Redesigning a minibinder against a DRTGG domain

The binder covered a mostly helical surface of a DRTGG domain-containing protein from the PVC group, where exposed leucine and valine side chains lay beside a polar patch of glutamine, arginine and threonine. All structures and binding effects described here were predicted by computer, not measured in a laboratory.

Target sequence: MNLKNVVEALDASELHASDGWETLEVDDVFASDLISDILVSEGEDQLLLTSLTSPQVVRTAALVGAVAIILVHRRQTPPALEAAARQQGLPLFRSALTKFEACLRIGKLMETS

Starting minibinder, 78 residues: SYKDRKIARLIRQIRSLLSRMKGKMARKLARIVNKAVANGEGGIWTKEVWIEELEAILVAVEGQFRKYMARKARGEVN

Modelled complex:
Amino acid sequence: MNLKNVVEALDASELHASDGWETLEVDDVFASDLISDILVSEGEDQLLLTSLTSPQVVRTAALVGAVAIILVHRRQTPPALEAAARQQGLPLFRSALTKFEACLRIGKLMETS
Amino acid sequence: SYKDRKIARLIRQIRSLLSRMKGKMARKLARIVNKAVANGEGGIWTKEVWIEELEAILVAVEGQFRKYMARKARGEVN
């Protein structure tokens, strides 16, 4: 599935993305609020779902080669998180959905892709 | 400096544990460590950020090492 489909399914707002983000391939999704679990996730080219707002999560996502971050269960985003995403060139979106609801919608999307 | 010594110690600890492991996860963590070293040496991160990232990596590597050693003790890896 591509990133545009996921962003639409989650009613997500764009915080940072470069041209061409819409067709980025999402082969796997990893949902976690633990930096250590993100570091050892087994998938490649993953979409990260998280409610962490520390810039560290962006740096960790970049280290593991995530294709994007969707911040879940948040209505606001700290400027430092957005700045970190811009610095890393990592697409960042925000959704008000809970992590559970977001996972459910992505699961349905994966079944029909 | 203190930060320089801490960075060197963290990198040494991480690489020592990884050198004792085999498999896909060990290779993935080695790539992650190499990216973190390149970022810090390239000046992309302040020393404070570099330490923060290396500490998180060490926690992850220690956990994977314990799992690896447990599997090895059970005869599930070579």

From the binder's second helix, M25 rested on target V40, and I32 and K35 on target L63. W45, in the following loop, lay against target R59 and L63. The third helix ran from target Q56 and R59 to target S36, L39 and V40. Each design was made from the parent, meaning the best design so far. Residues belong to the binder unless marked as the target's.

In silico, the predicted affinity of K28E with R31D fell far below the parent's. In the second helix, K28 had hydrogen-bonded to the backbone of target S41, and R31 had formed a salt bridge with target E44. The variant could not be placed reliably, but two new acids near target E42 and E44 plausibly turned attraction into repulsion.

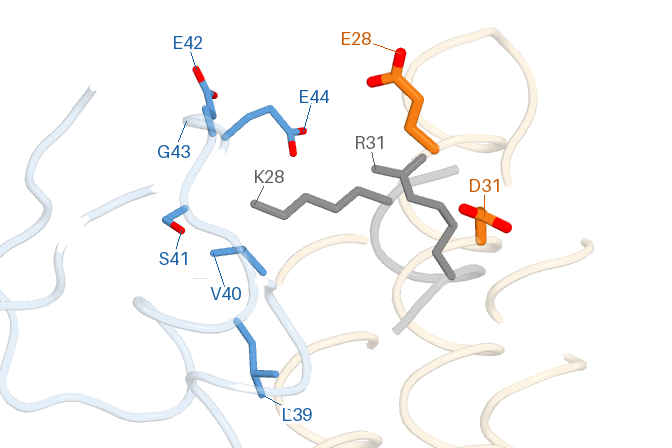
K28E and R31D laid onto the parent's pose near target S41, E42 and E44, with old side chains gray, new ones orange and target residues blue. Throughout, dashed lines are the polar contacts of just the one model drawn; the text counts only contacts that most of the models share.

The N39M and I57W design was predicted to be strongly affinity-lowering. N39, in the second helix, had only grazed target L63, while I57, in the third, had packed against target L39. No dependable binding arrangement emerged. Tryptophan may have been too bulky, although its effect could not be separated from the methionine's.

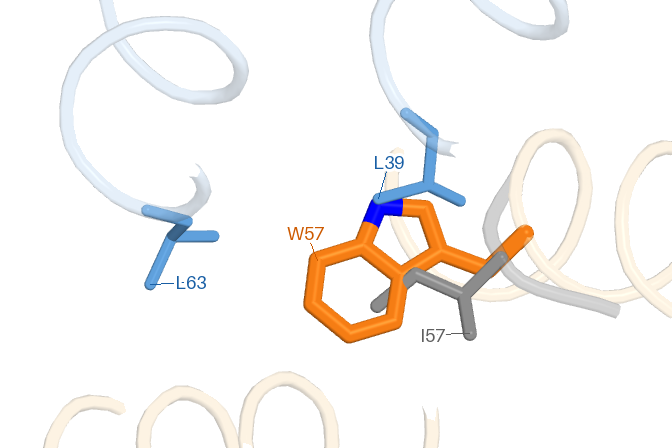
I57W beside target L39 and L63.

In simulations of the complex, E52S with E53G was predicted to bind less favorably than the parent. Both third-helix glutamates had formed salt bridges with target R59, whereas serine and glycine merely brushed target Q56. Losing both charge pairs, along with the packing of the longer side chains, was a likely cause.

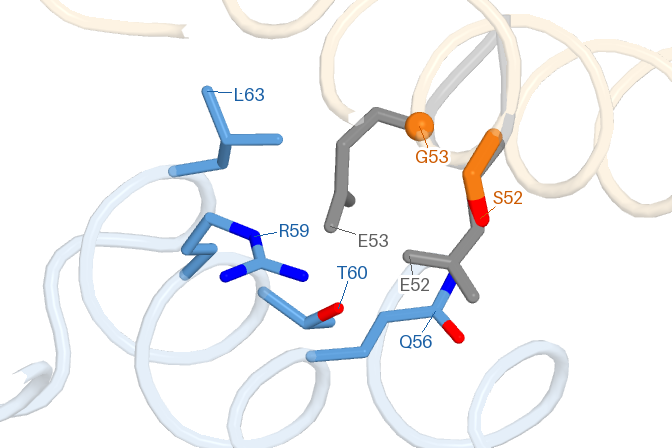
E52S and E53G near target Q56, R59 and T60.

Computed affinity declined sharply with E52K and A60V. Lysine gave up the salt bridge to target R59 and found no lasting partner. Further along the third helix, valine kept alanine's contacts with target S36 and L39, but I57 lost its hold on target L39. Either the charge reversal or crowding by valine could have outweighed the contacts gained elsewhere.

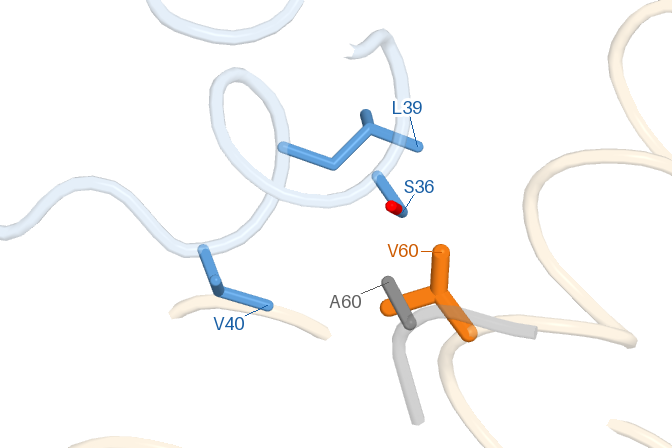
A60V beside target S36, L39 and V40.

I44F with E53Q was modelled as affinity-enhancing. In the loop, I44 had scarcely reached target Q87, whereas F44 lay against target Q87 and Q88 and made a backbone hydrogen bond to the former. Q53 still packed against target R59, exchanging the salt bridge for a hydrogen bond to target T60. The broad aromatic ring and the amide, which can both donate and accept hydrogen bonds, may each have helped. This design became the parent.

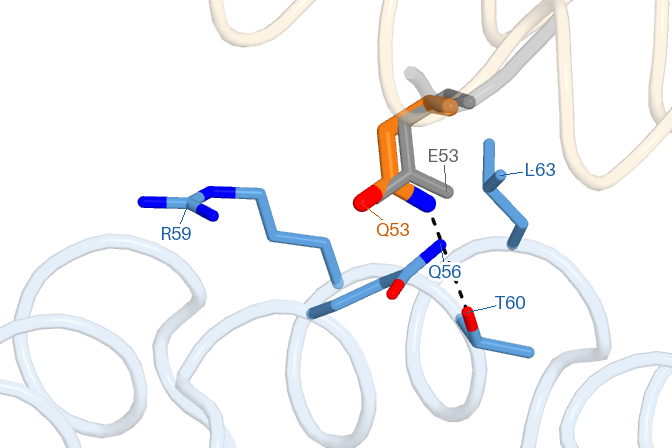
E53Q among target Q56, R59, T60 and L63.

F44I with A56D was computed to bind far less favorably than the new parent. The restored isoleucine kept contact with target Q87 but not target Q88. A56, in the third helix, had lightly touched target I35, L39 and Q56. Aspartate pressed against target I35 and hydrogen-bonded to target Q56, while Q53 lost its bond to target T60. Placing a charge beside hydrophobic residues may have added to any cost of removing the ring.

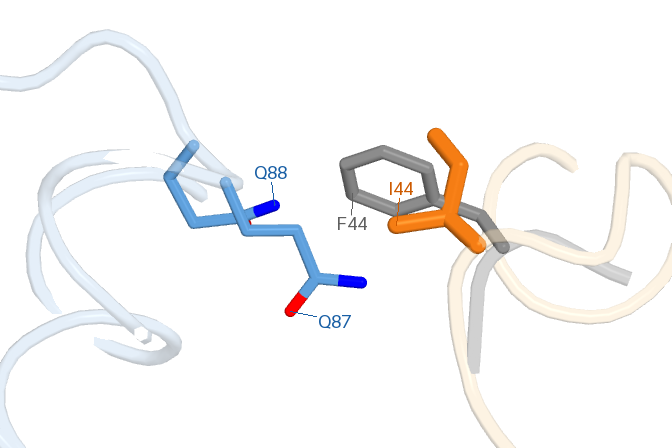
F44I beside target Q87 and Q88.

Predicted affinity dropped steeply with M25A and Q53Y. M25 had covered target V40, and Q53 had engaged target R59 and T60. The variant's placement was uncertain, but alanine may have been too short for the first site, or tyrosine too large for the second.

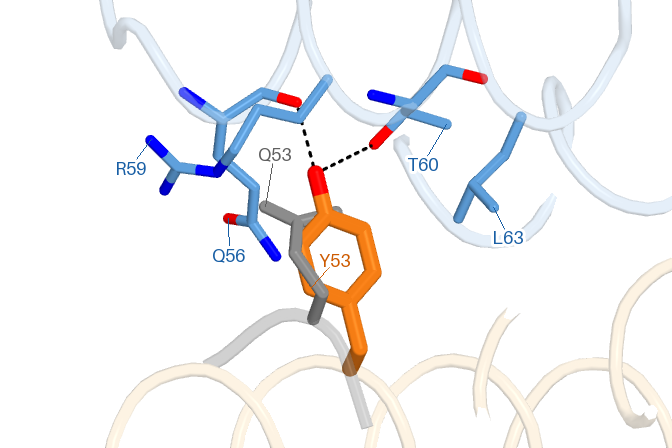
Q53Y near target Q56, R59, T60 and L63.

I32V with I57F was computed to be strongly affinity-lowering. V32 retained the contact with target L63 and added target V64, while F57 sat on target L39 as isoleucine had. Further contacts appeared elsewhere, so the contacts did not explain the decline.

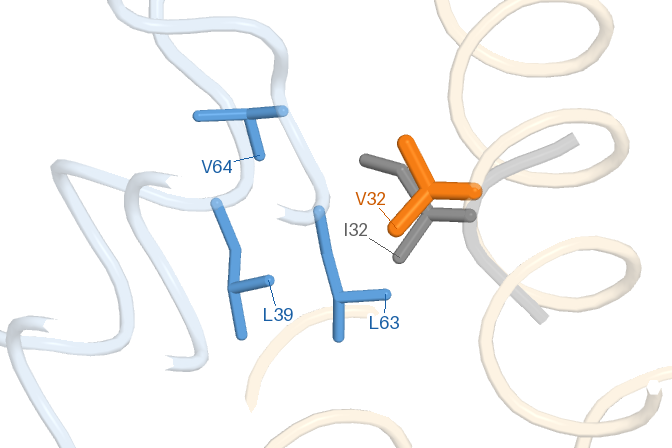
I32V beside target L39, L63 and V64.

In the modelled complex, E52L with A60K was predicted to bind much less favorably than the parent. Leucine removed the charge that had paired with target R59, and lysine put a long, charged chain where alanine had nestled against target S36 and L39. With no trustworthy pose to inspect, either remained a possible cause.

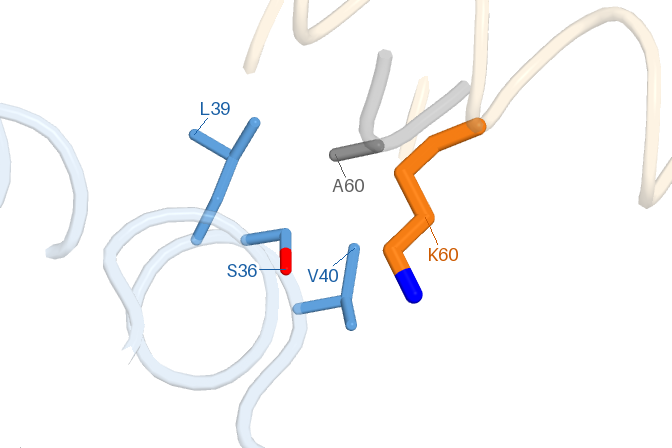
A60K near target S36, L39 and V40.

With L29Y and I57A, computed affinity declined greatly. L29, in the second helix, had skimmed target L39 and V40, and I57 had rested on target L39. The new contacts could not be established. Tyrosine may have crowded this hydrophobic patch, or alanine may have left it poorly covered.

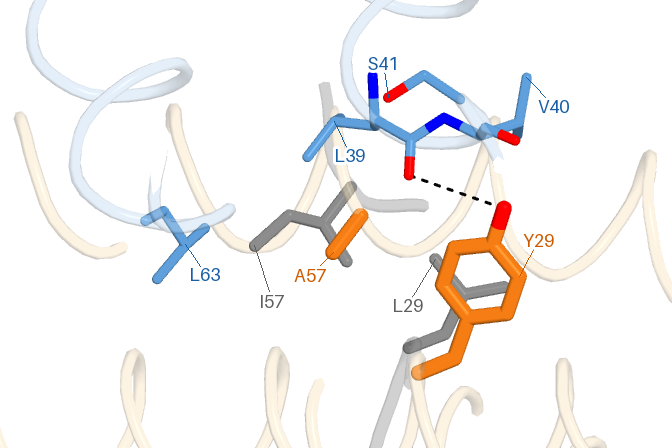
L29Y and I57A near target L39, V40 and L63.

E52K with A56I was predicted to be roughly affinity-preserving, and the parent was retained. K52 lost the salt bridge to target R59 but still lay along target Q56. I56 packed against target I35 and Q56, and I32, A36 and Q53 also gained packing. These gains may have offset the lost charge pair, which was evidently not indispensable.

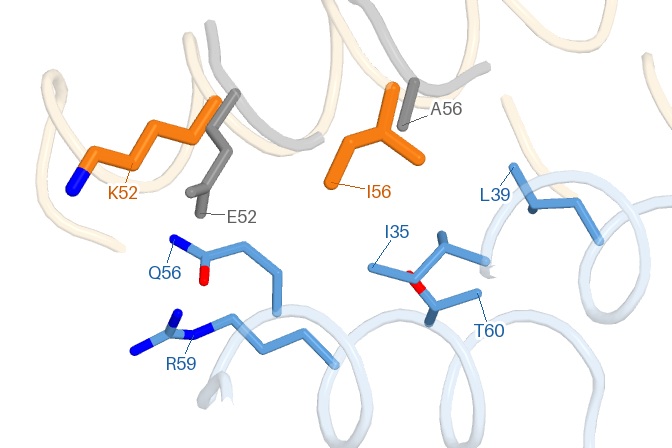
E52K and A56I beside target I35, Q56 and R59.

In simulations, L29V with E52S was predicted to bind far less favorably than the parent. V29 kept only a glancing contact with target V40. S52 hydrogen-bonded to target Q56, but target R59 lost both its salt bridge and its packing with Q53. The new hydrogen bonds apparently did not compensate, though the shorter residue at 29 may also have mattered.

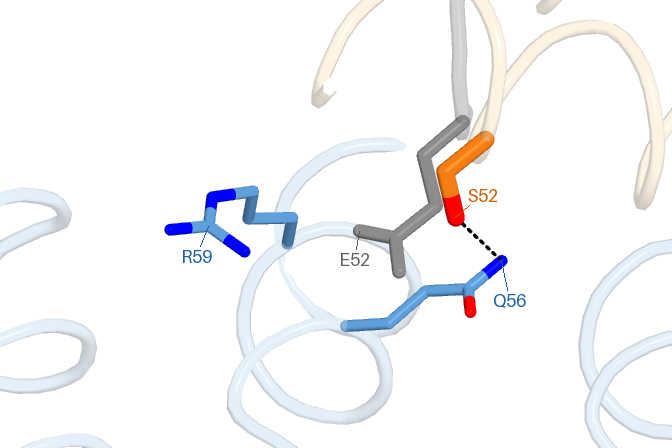
E52S beside target Q56 and R59.

With A56L and I57M, modelled affinity declined. Leucine reached target I35 and Q56, and methionine stayed on target L39. Nearby, E52 exchanged its packing on target Q56 for a hydrogen bond and lost its salt bridge to target R59, suggesting that the substitutions disturbed a useful neighbor.

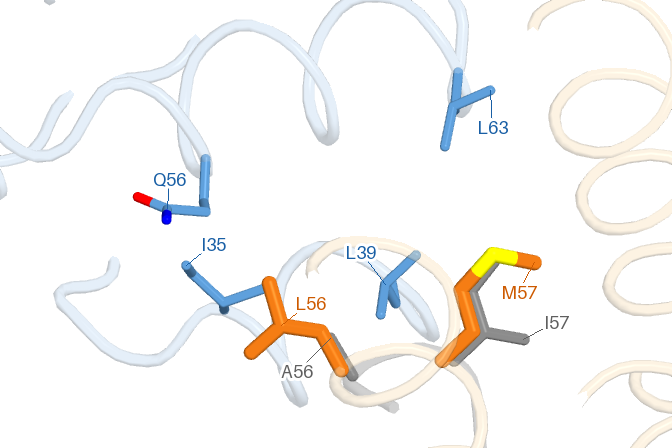
A56L and I57M near target I35, L39 and Q56.

I57L with A60S was predicted to be affinity-lowering. Both new residues kept contact with target L39, and serine hydrogen-bonded to the backbone of target S36, where alanine had simply packed. The contacts offered no clear cause, though the site may prefer isoleucine's shape or alanine's nonpolar surface.

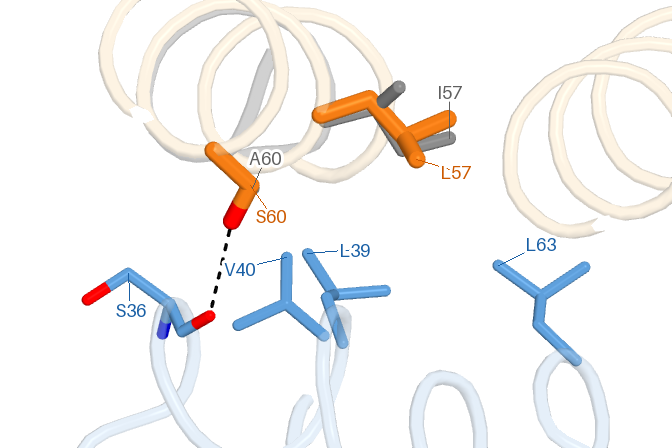
I57L and A60S beside target S36, L39 and V40.

L29N with Q53N was expected, from simulations, to bind much less favorably than the parent. No well-defined complex was found. Asparagine at 29 brought a polar group toward target L39 and V40, while at 53, being one carbon shorter than glutamine, it may have failed to reach target T60.

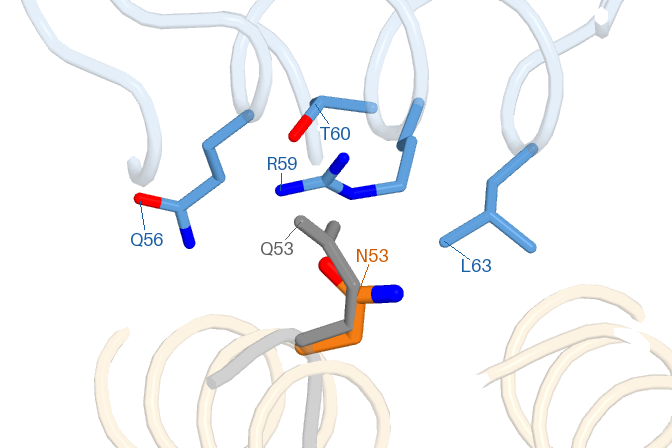
Q53N near target Q56, R59 and T60.

With V49A and A56G, computed affinity improved over the parent's, and both were kept. In the third helix, A49 still packed against target R59, and G56, like alanine, only grazed target I35, L39 and Q56. The gains lay elsewhere: I32 reached target L39, A36 met target L63, and E52 added a backbone hydrogen bond to target Q56. Smaller side chains may have let the helices settle closer, but each of these contacts had also appeared in poorer designs, so they were at most a partial explanation.

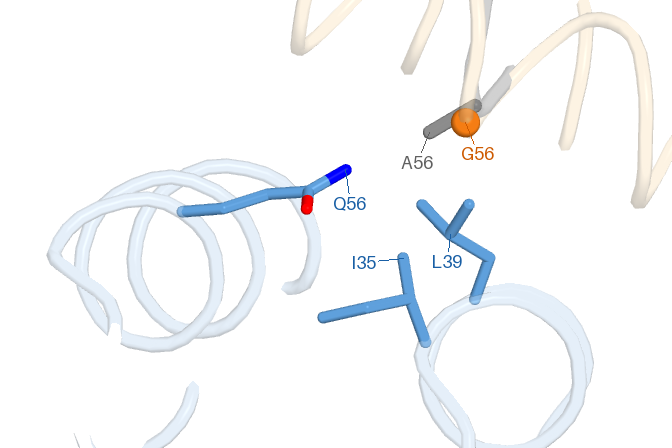
A56G beside target I35, L39 and Q56.

This last design was the best overall. It carried I44F, V49A, E53Q and A56G, had a confidently modelled interface, and was predicted to bind far more favorably than the starting minibinder.

Final sequence: SYKDRKIARLIRQIRSLLSRMKGKMARKLARIVNKAVANGEGGFWTKEAWIEQLEGILVAVEGQFRKYMARKARGEVN

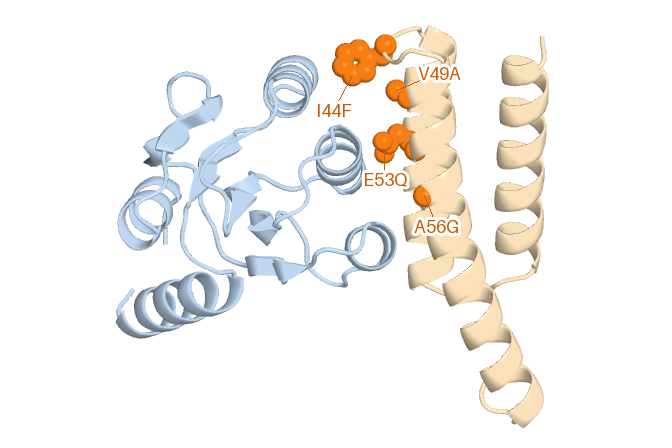
The whole final complex, with the target pale blue, the binder pale orange and side chains that differ from the start as orange spheres.

The predictions favored a binder that covered target L39, V40 and L63 with moderately sized hydrophobic residues at 25, 32 and 57 and alanines at 36 and 60, supported by K35, W45 and Q64. At the polar patch, they favored glutamate at 52 to pair with target R59 and glutamine at 53 to bond with target T60. They also favored phenylalanine at 44 against target Q87 and Q88, and small residues at 49 and 56, although isoleucine at 56 was tolerated alongside K52.

The predictions argued against acids at 28 and 31 or at 56, against shortening 52 to serine, and against replacing L29, I57 or A60 with any of the residues tried. Because substitutions always came in pairs, these preferences were firmer for the combinations than for any single residue.